# Nanobody design against the transcriptional regulatory protein ZraR

Target, ZraR from Labilithrix luteola (possibly a single domain): MAPVVCVIDDDASVRDSLVRLLGSAGFAAEAFSTAESFLTAEVRWRAVCLVVDLMMPSMTGPQLQDVLAAEGAGLPLIFISGQPREEIREGVMRAGAVAYLAKPLVADELLEIVAYIVGGLGADR

Starting nanobody (VHH): EVQLVESGGGVVQPGGSLRLSCVASRINVDGQIIAWYRQTPGNQRDWLATIASRGSNDYADSVKGRFTVSRDNAKNTVYLQMNSLRPEDTALYYCRDLVGGYWGQGTLVTVSS

Modelled complex:
């Protein structure tokens, strides 16, 4: 099955922009408005990394990180945030997040991280 | 498997400096996202710094301005330069490959007078 980058953000314009950005670089992408909808989706099992908004209604990005860690998932997480908060940043990085990026995103910065995640998985089989 | 080996730990007086090394095998550090952590007895590991392949390095507030990460691709090594060391920096220091989730064994740093 083809690998996919999953995007989770409650803002539709952010979801649309990220899917288009990832697609422009040749990555398959799927977007979700909630963490819960991602967790129940079949495409979840093809995800190679997540781009996750930090603050979302119901289940936040850090709460999703905790859920995935409890399940033993080794899924790389990239957090994005419109209002950086140091204590939250250090918490998600402590838990093993790959990156914590401030909005507005620098497109090349995000794409380079995703490329390393996708390329690294294929190169070190 | 991927192996990360830390070295450079030791005993140093407050205000001193040390440079830690994280030597990788079976991955190139040039293309990896490597982070440094530390752990004191009875506590969880704390994140200190991340070196990305390109773009800016990232630091925890507690070490910003005192610690610097760098990379030497020819030696397949990531460094943590620690300056202005304080007794509270005493800990076991680890490097970690964030994409693969691999940890090194740790190197001990003791800051005492």
């Amino acid at each position: 099955m083809a690998p996919v980058v999953c995007v989770i953000d409650d803002d539709a314009s952010v979801r649309d922009s990220l899917v288009r950005l990832l697609g422009s670089a040749g990555f398959a992408a799927e977007a979700f408005s909630t963490a819960e909808s991602f967790l129940t989706a079949e495409v979840r099992w093809r995800a190679v990394c997540l781009v996750v908004d930090l603050m979302m209604p119901s289940m936040t990005g850090p709460q999703l990180q905790d859920v995935l860690a409890a399940e033993g998932a080794g899924l790389p997480l990239i957090f994005i945030s419109g209002q950086p908060r140091e204590e939250i940043r250090e918490g998600v990085m402590r838990a093993g997040a790959v990156a914590y990026l401030a909005k507005p995103l620098v497109a090349d910065e995000l794409l380079e991280i995703v490329a390393y995640i996708v390329g690294g998985l294929g190169a070190d089989r | 498997e991927v192996q990360l080996v830390e070295s450079g730990g030791g005993v140093v007086q407050p205000g001193g400096s040390l440079r830690l090394s994280c030597v990788a095998s079976r991955i190139n550090v040039d293309g990896q996202i490597i982070a440094w952590y530390r752990q004191t007895p009875g506590n969880q590991r704390d994140w200190l710094a991340t070196i990305a392949s390109r773009g800016s390095n990232d630091y925890a507030d507690s070490v910003k301005g005192r610690f610097t990460v760098s990379r030497d691709n020819a030696k397949n090594t990531v460094y943590l330069q620690m300056n202005s060391l304080r007794p509270e920096d005493t800990a076991l220091y680890y490097c970690r490959d964030l994409v693969g989730g691999y940890w090194g064994q740790g190197t001990l740093v003791t800051v005492s007078s």

Residues are numbered sequentially along each chain, not by an antibody scheme. Nothing was tested at the bench: all structures and effects on binding were computed.

The site spanned the target's helical stretch from Glu86 to Arg94, nearby Val98, and a helix carrying Glu112 and Tyr116. The nanobody's framework and part of CDR2 met the first stretch, CDR1 and CDR3 packed on Val98, and CDR2 also reached the second helix. Each mutant was made from the running best and compared with it.

## Arg96Gln

Arg96Gln, in the nanobody's CDR3, was computed to be unfavorable and was dropped. Arginine had only grazed the target's Arg94, Ala95 and Gly96, and the shorter, neutral glutamine made no consistent contact. Such light contacts hardly explain the result, and the arginine may also have supported the nanobody's own structure.

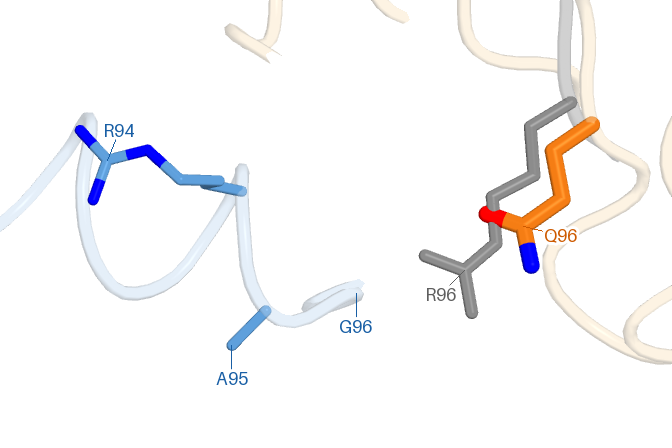
Arg96Gln near the target's Arg94, Ala95 and Gly96, with the old side chain in gray, the new one in orange and target residues in blue. The close-ups each come from a single predicted structure, whose polar contacts are dashed; the text goes by what most predictions agree on, which may be fewer bonds.

## Gly100Lys

The CDR3 mutant Gly100Lys outperformed the starting design in silico and became the running best. Glycine had made no lasting contact, whereas lysine packed on the target's Leu121 and Asp124 and formed a salt bridge with the aspartate. Its hydrocarbon stem and charged tip probably suited this pairing of a nonpolar and an acidic residue. The nanobody's Ser53 also gained a hydrogen bond to target Tyr116.

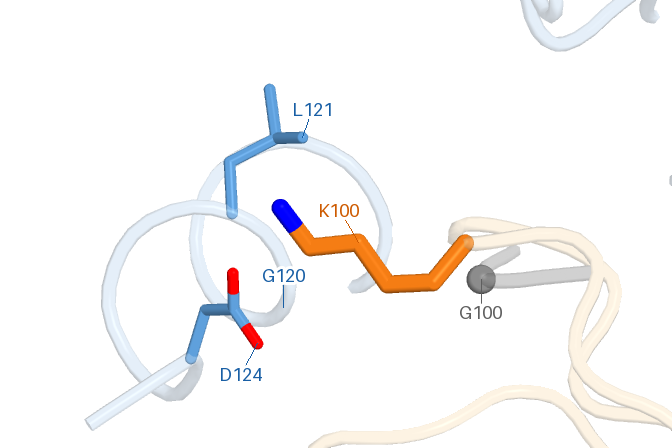
Gly100Lys with the target's Gly120, Leu121 and Asp124.

## Ile33Lys

In CDR1, Ile33Lys was computed to be strongly unfavorable and was discarded. Isoleucine had packed on the target's Val98 and Tyr116; with lysine, the complex could not be modelled reliably. A likely reason was the cost of burying a charge against a largely hydrophobic surface.

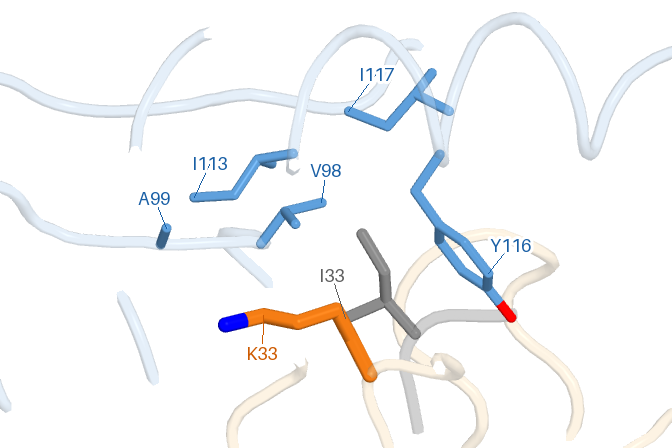
Ile33Lys with the target's Val98, Ile113, Tyr116 and Ile117.

## Gly31Arg + Ser56Arg

Together, Gly31Arg and Ser56Arg were computed to be favorable, and both entered the running best. In CDR1, Gly31 had brushed the target's Tyr116 and Gly120, and arginine added only a light touch on Gly119. In CDR2, Ser56 had scarcely reached target Glu109, but arginine formed a salt bridge with it and packed on both Glu109 and Ile113.

Elsewhere, the nanobody's Leu98 gained packing on target Gly96, and Ser53 lost its hydrogen bond to Tyr116. The new salt bridge was a plausible source of the gain, though neither change was tried alone.

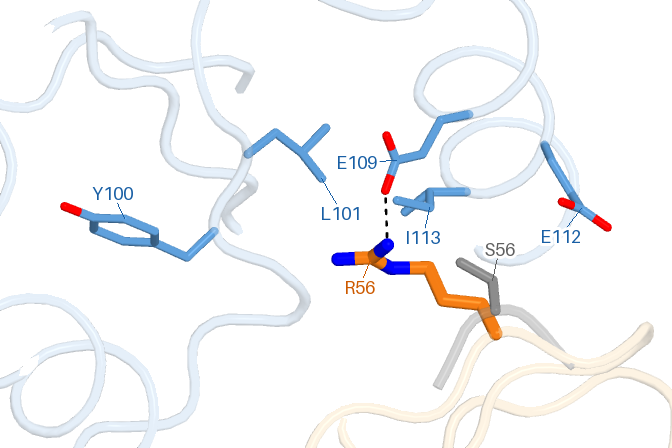
Ser56Arg with the target's Glu109, Glu112 and Ile113.

## Asp30Ser

Asp30Ser was computed to be neutral and was not kept. This CDR1 aspartate had no stable contact, while the serine's backbone hydrogen-bonded to the target's Tyr116. The nanobody's Ser53 also picked up a hydrogen bond to target Glu112. A backbone bond needs no particular side chain, which may be why serine offered no advantage.

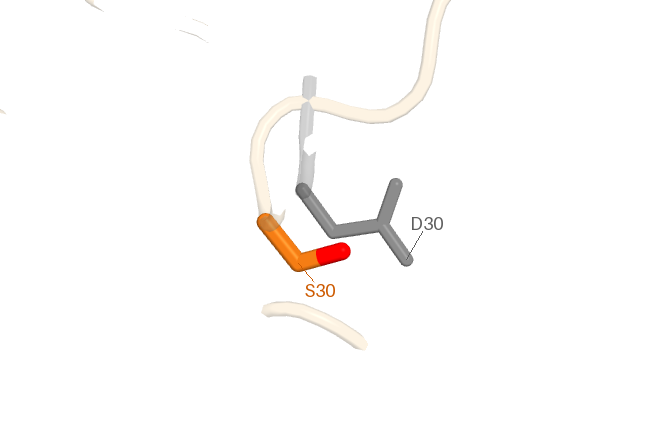
Asp30Ser, with no target residue near enough to be drawn.

## Tyr102Trp

With Tyr102Trp, the nanobody performed about as well as the running best in silico, so tyrosine stayed. This CDR3 residue had made no persistent contact, and the larger tryptophan only skimmed the target's Asp124. The extra ring surface apparently found little to pack against.

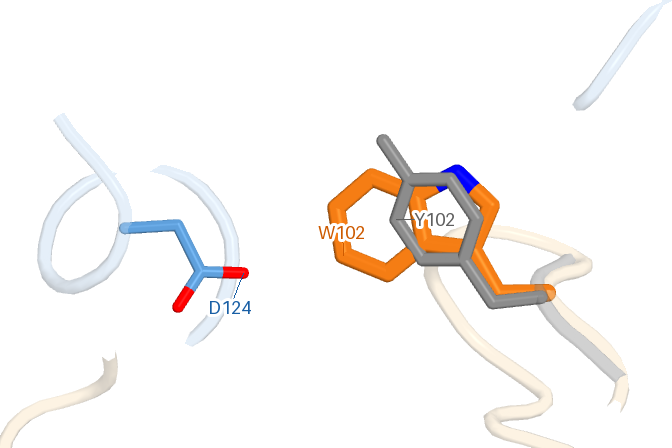
Tyr102Trp beside the target's Asp124.

## Thr50Met

The CDR2 mutant Thr50Met underperformed by a wide margin in silico and was rejected. Threonine and methionine alike made only faint contact with the target's Met93 and Val98, but the surrounding interface shifted. The nanobody's Trp47 lost its packing on target Glu90 and Arg94, its Ala60 came to rest on Glu90, and its Asp61 no longer sat close to that like charge. The longer side chain may have disturbed how the framework seated on this helix.

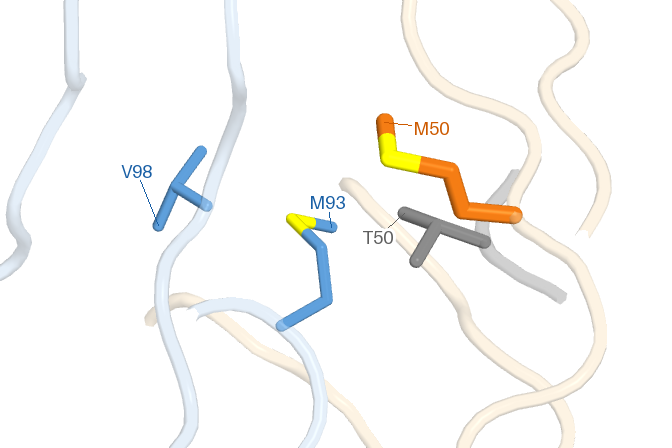
Thr50Met with the target's Met93 and Val98.

## Val99Ile

Val99Ile, in CDR3, outperformed the running best in silico and was carried forward. Valine had packed on the target's Ile117 and Leu121, and isoleucine kept that packing while also reaching Gly120. Glycine has no side chain and leaves room on a helix surface, which the one extra carbon probably helped to fill.

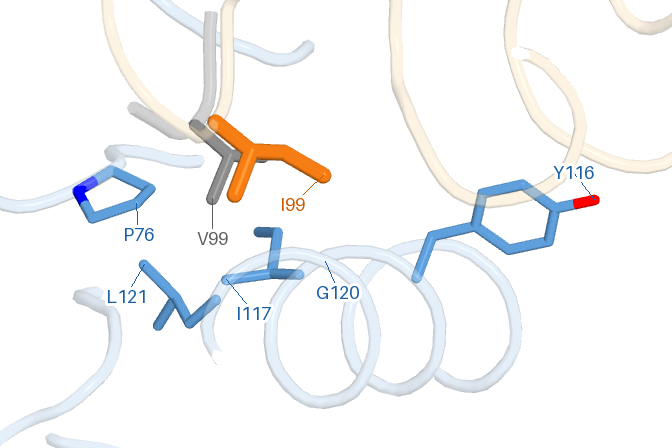
Val99Ile with the target's Ile117, Gly120 and Leu121.

## Asn28Leu

Asn28Leu made no appreciable difference in silico and was left out. Neither asparagine nor leucine at this CDR1 position held a contact with the target, so the added hydrophobicity presumably had no partner.

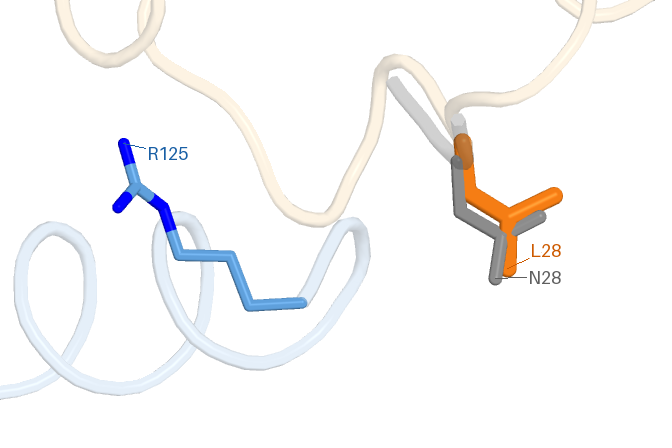
Asn28Leu and the target's Arg125.

## Gln32Arg

The computed effect of Gln32Arg, also in CDR1, was neutral, and glutamine was retained. It had hydrogen-bonded to the backbone of the target's Gly120, and arginine traded that for a salt bridge with Asp124. The nanobody's Lys100 already paired with this aspartate, so another positive charge may have done no more than offset the lost bond.

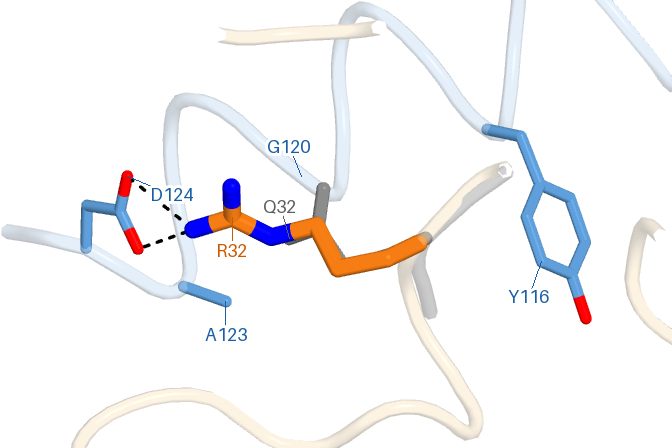
Gln32Arg with the target's Tyr116, Gly120 and Asp124.

## Arg54Phe

Arg54Phe roughly matched the running best in silico and was not adopted. The CDR2 arginine had formed a salt bridge with the target's Glu112, whereas phenylalanine packed on Ile113 and Tyr116. The nanobody's Asp58 also lost its salt bridge with target Arg89. Either the new packing balanced these losses, or the position contributed little with either residue.

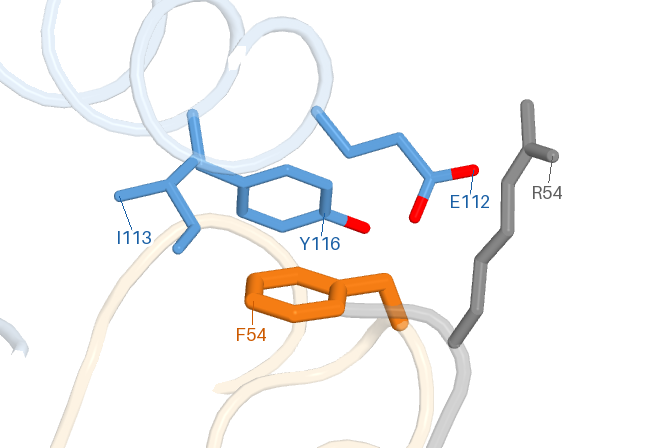
Arg54Phe with the target's Glu112, Ile113 and Tyr116.

## Arg56Lys + Ile99Val

Combining Arg56Lys with Ile99Val was computed to be unfavorable, and neither change was kept. In CDR2, lysine preserved the charge but lost arginine's packing and salt bridge with the target's Glu109. In CDR3, valine still packed on target Ile117 and Leu121 but fell short of Gly120. A backbone hydrogen bond from the nanobody's Asp30 to Tyr116, present by then in the running best, also disappeared.

Valine had already fared worse than isoleucine here, so the cost of the lysine could not be separated out.

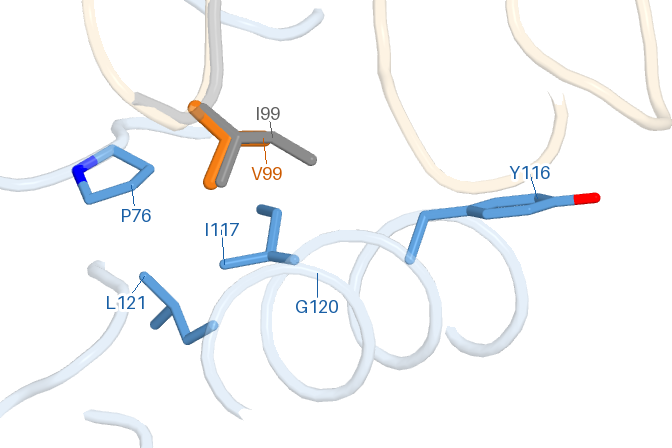
Ile99Val with the target's Ile117, Gly120 and Leu121.

## Asn28Leu + Arg54Ser

The double mutant Asn28Leu + Arg54Ser came out level with the running best in silico and was set aside. Position 28 in CDR1 again made no lasting contact with either side chain. In CDR2, serine replaced the salt bridge to the target's Glu112 with a hydrogen bond, suggesting that a positive charge was not needed there.

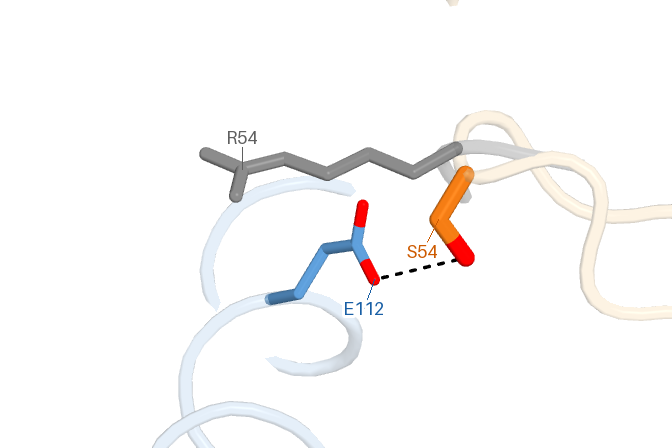
Arg54Ser, from the double mutant, beside the target's Glu112.

## Asp58Lys + Arg96Tyr

Asp58Lys + Arg96Tyr was computed to be highly unfavorable and was discarded. Asp58 in CDR2 had formed a salt bridge with the target's Arg89, and Arg96 in CDR3 had lightly touched target Arg94, Ala95 and Gly96. The mutant gave no trustworthy bound structure. Lysine facing Arg89 would turn attraction into repulsion, but replacing Arg96 had been unfavorable before, so either change or both could have been responsible.

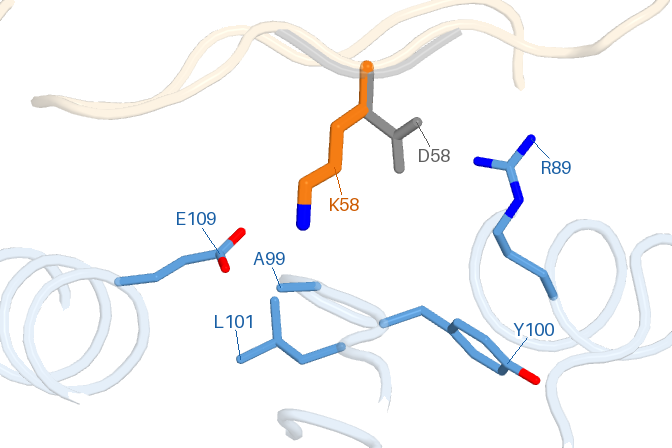
Asp58Lys laid onto the earlier design's pose, with the target's Arg89, Tyr100 and Glu109.

## Leu98Lys

In CDR3, Leu98Lys underperformed in silico, and leucine stayed. Leucine had packed on the target's Val98. Lysine did too, while also packing on Gly96 and hydrogen-bonding to the backbone of Ala97, and the nanobody's Ala60 gained packing on target Glu90. These added contacts did not account for the decline; partly burying a charge without an acidic partner may have cost more than they returned.

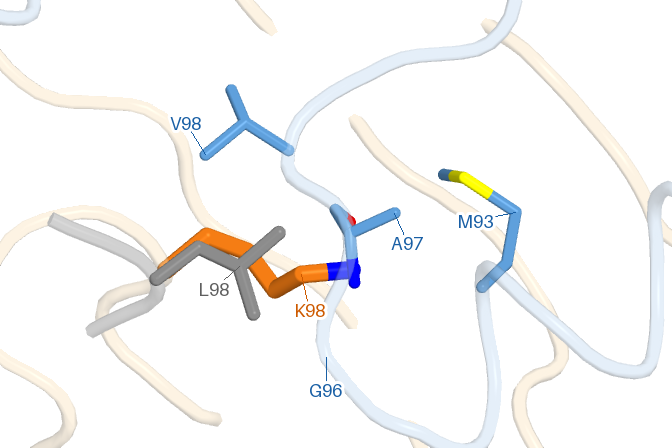
Leu98Lys with the target's Gly96, Ala97 and Val98.

## Arg54Ser

On its own, Arg54Ser was computed to be neutral and was not taken up. The salt bridge to the target's Glu112 gave way to only a glancing contact. With arginine, phenylalanine and serine all faring alike, this salt bridge appeared dispensable.

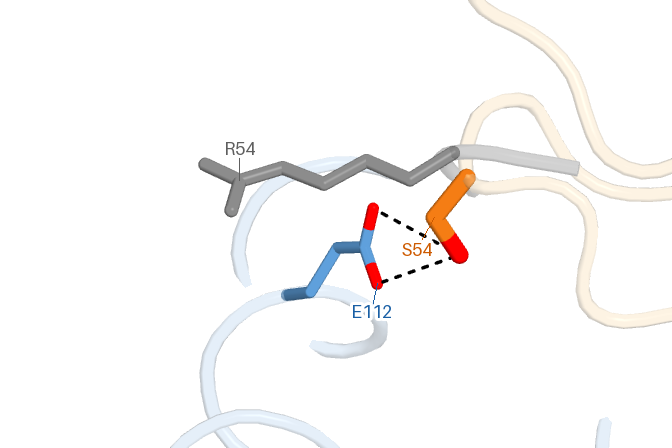
Arg54Ser beside the target's Glu112.

## Leu98Ile

Leu98Ile was computed to be unfavorable, leaving the running best unchanged. Both isomers packed on the target's Val98, but with isoleucine the nanobody's Ile99 lost its packing on target Gly120, and its Asp58 lost the salt bridge with Arg89. Branching closer to the backbone may have shifted CDR3. Together with the lysine result, this suggested that leucine's shape mattered as well as its nonpolar character.

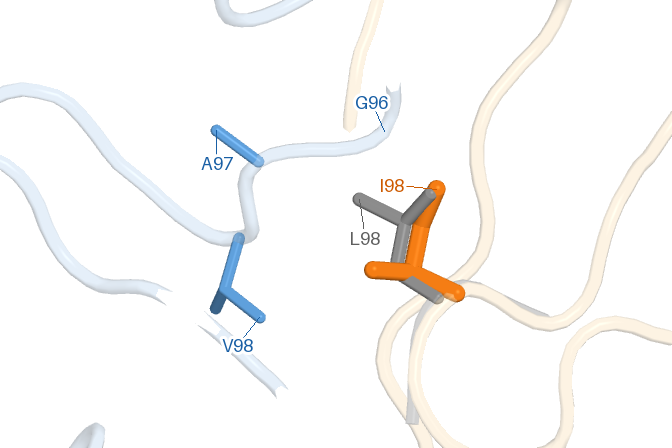
Leu98Ile with the target's Gly96, Ala97 and Val98.

## The final design

The overall best carried Gly31Arg + Ser56Arg + Val99Ile + Gly100Lys. It far outperformed the starting nanobody in silico, and its interface was predicted with confidence.

Final sequence: EVQLVESGGGVVQPGGSLRLSCVASRINVDRQIIAWYRQTPGNQRDWLATIASRGRNDYADSVKGRFTVSRDNAKNTVYLQMNSLRPEDTALYYCRDLIKGYWGQGTLVTVSS

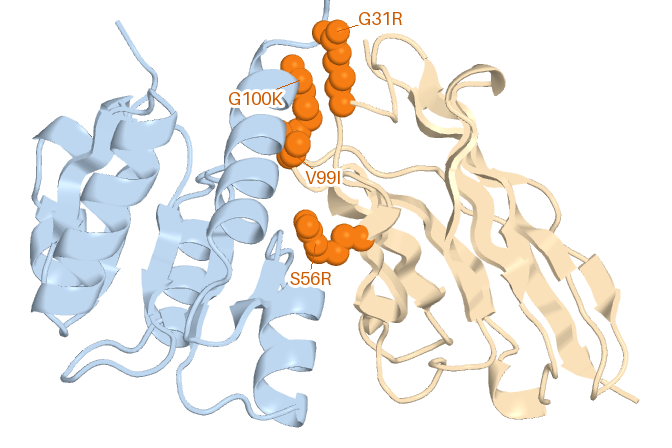
The whole final complex, with the target in pale blue, the nanobody in pale orange and the side chains that differ from the start as orange spheres.

## What this target wants from a binder

The predictions favored closely fitted nonpolar side chains at the center: the nanobody's Ile33 on target Val98 and Tyr116, Leu98 on Val98, and Ile99 on Ile117, Gly120 and Leu121. They also favored long, positive side chains that combined packing with a salt bridge, namely Lys100 at target Asp124 and, less certainly, Arg56 at Glu109.

On the other helix, the modelled interface rested on the nanobody's aromatic Tyr37 and Trp47, around target Met93 and Arg94, with acidic Asp46 facing Arg94 and Asp58 facing Arg89. Of these, only Asp58 was changed, and never alone. Nanobody positions 28, 30, 32, 54 and 102 tolerated the replacements tried, without a predicted gain.

The predictions argued against lysine at nanobody positions 33 and 98, isoleucine at 98, methionine in place of the small Thr50, and replacing Arg96. Reversing the charge at 58 was also suspect. Throughout, a new contact did not by itself mean better predicted binding, and the favored changes added packing or charge pairing while leaving the hydrophobic center and the framework contacts in place.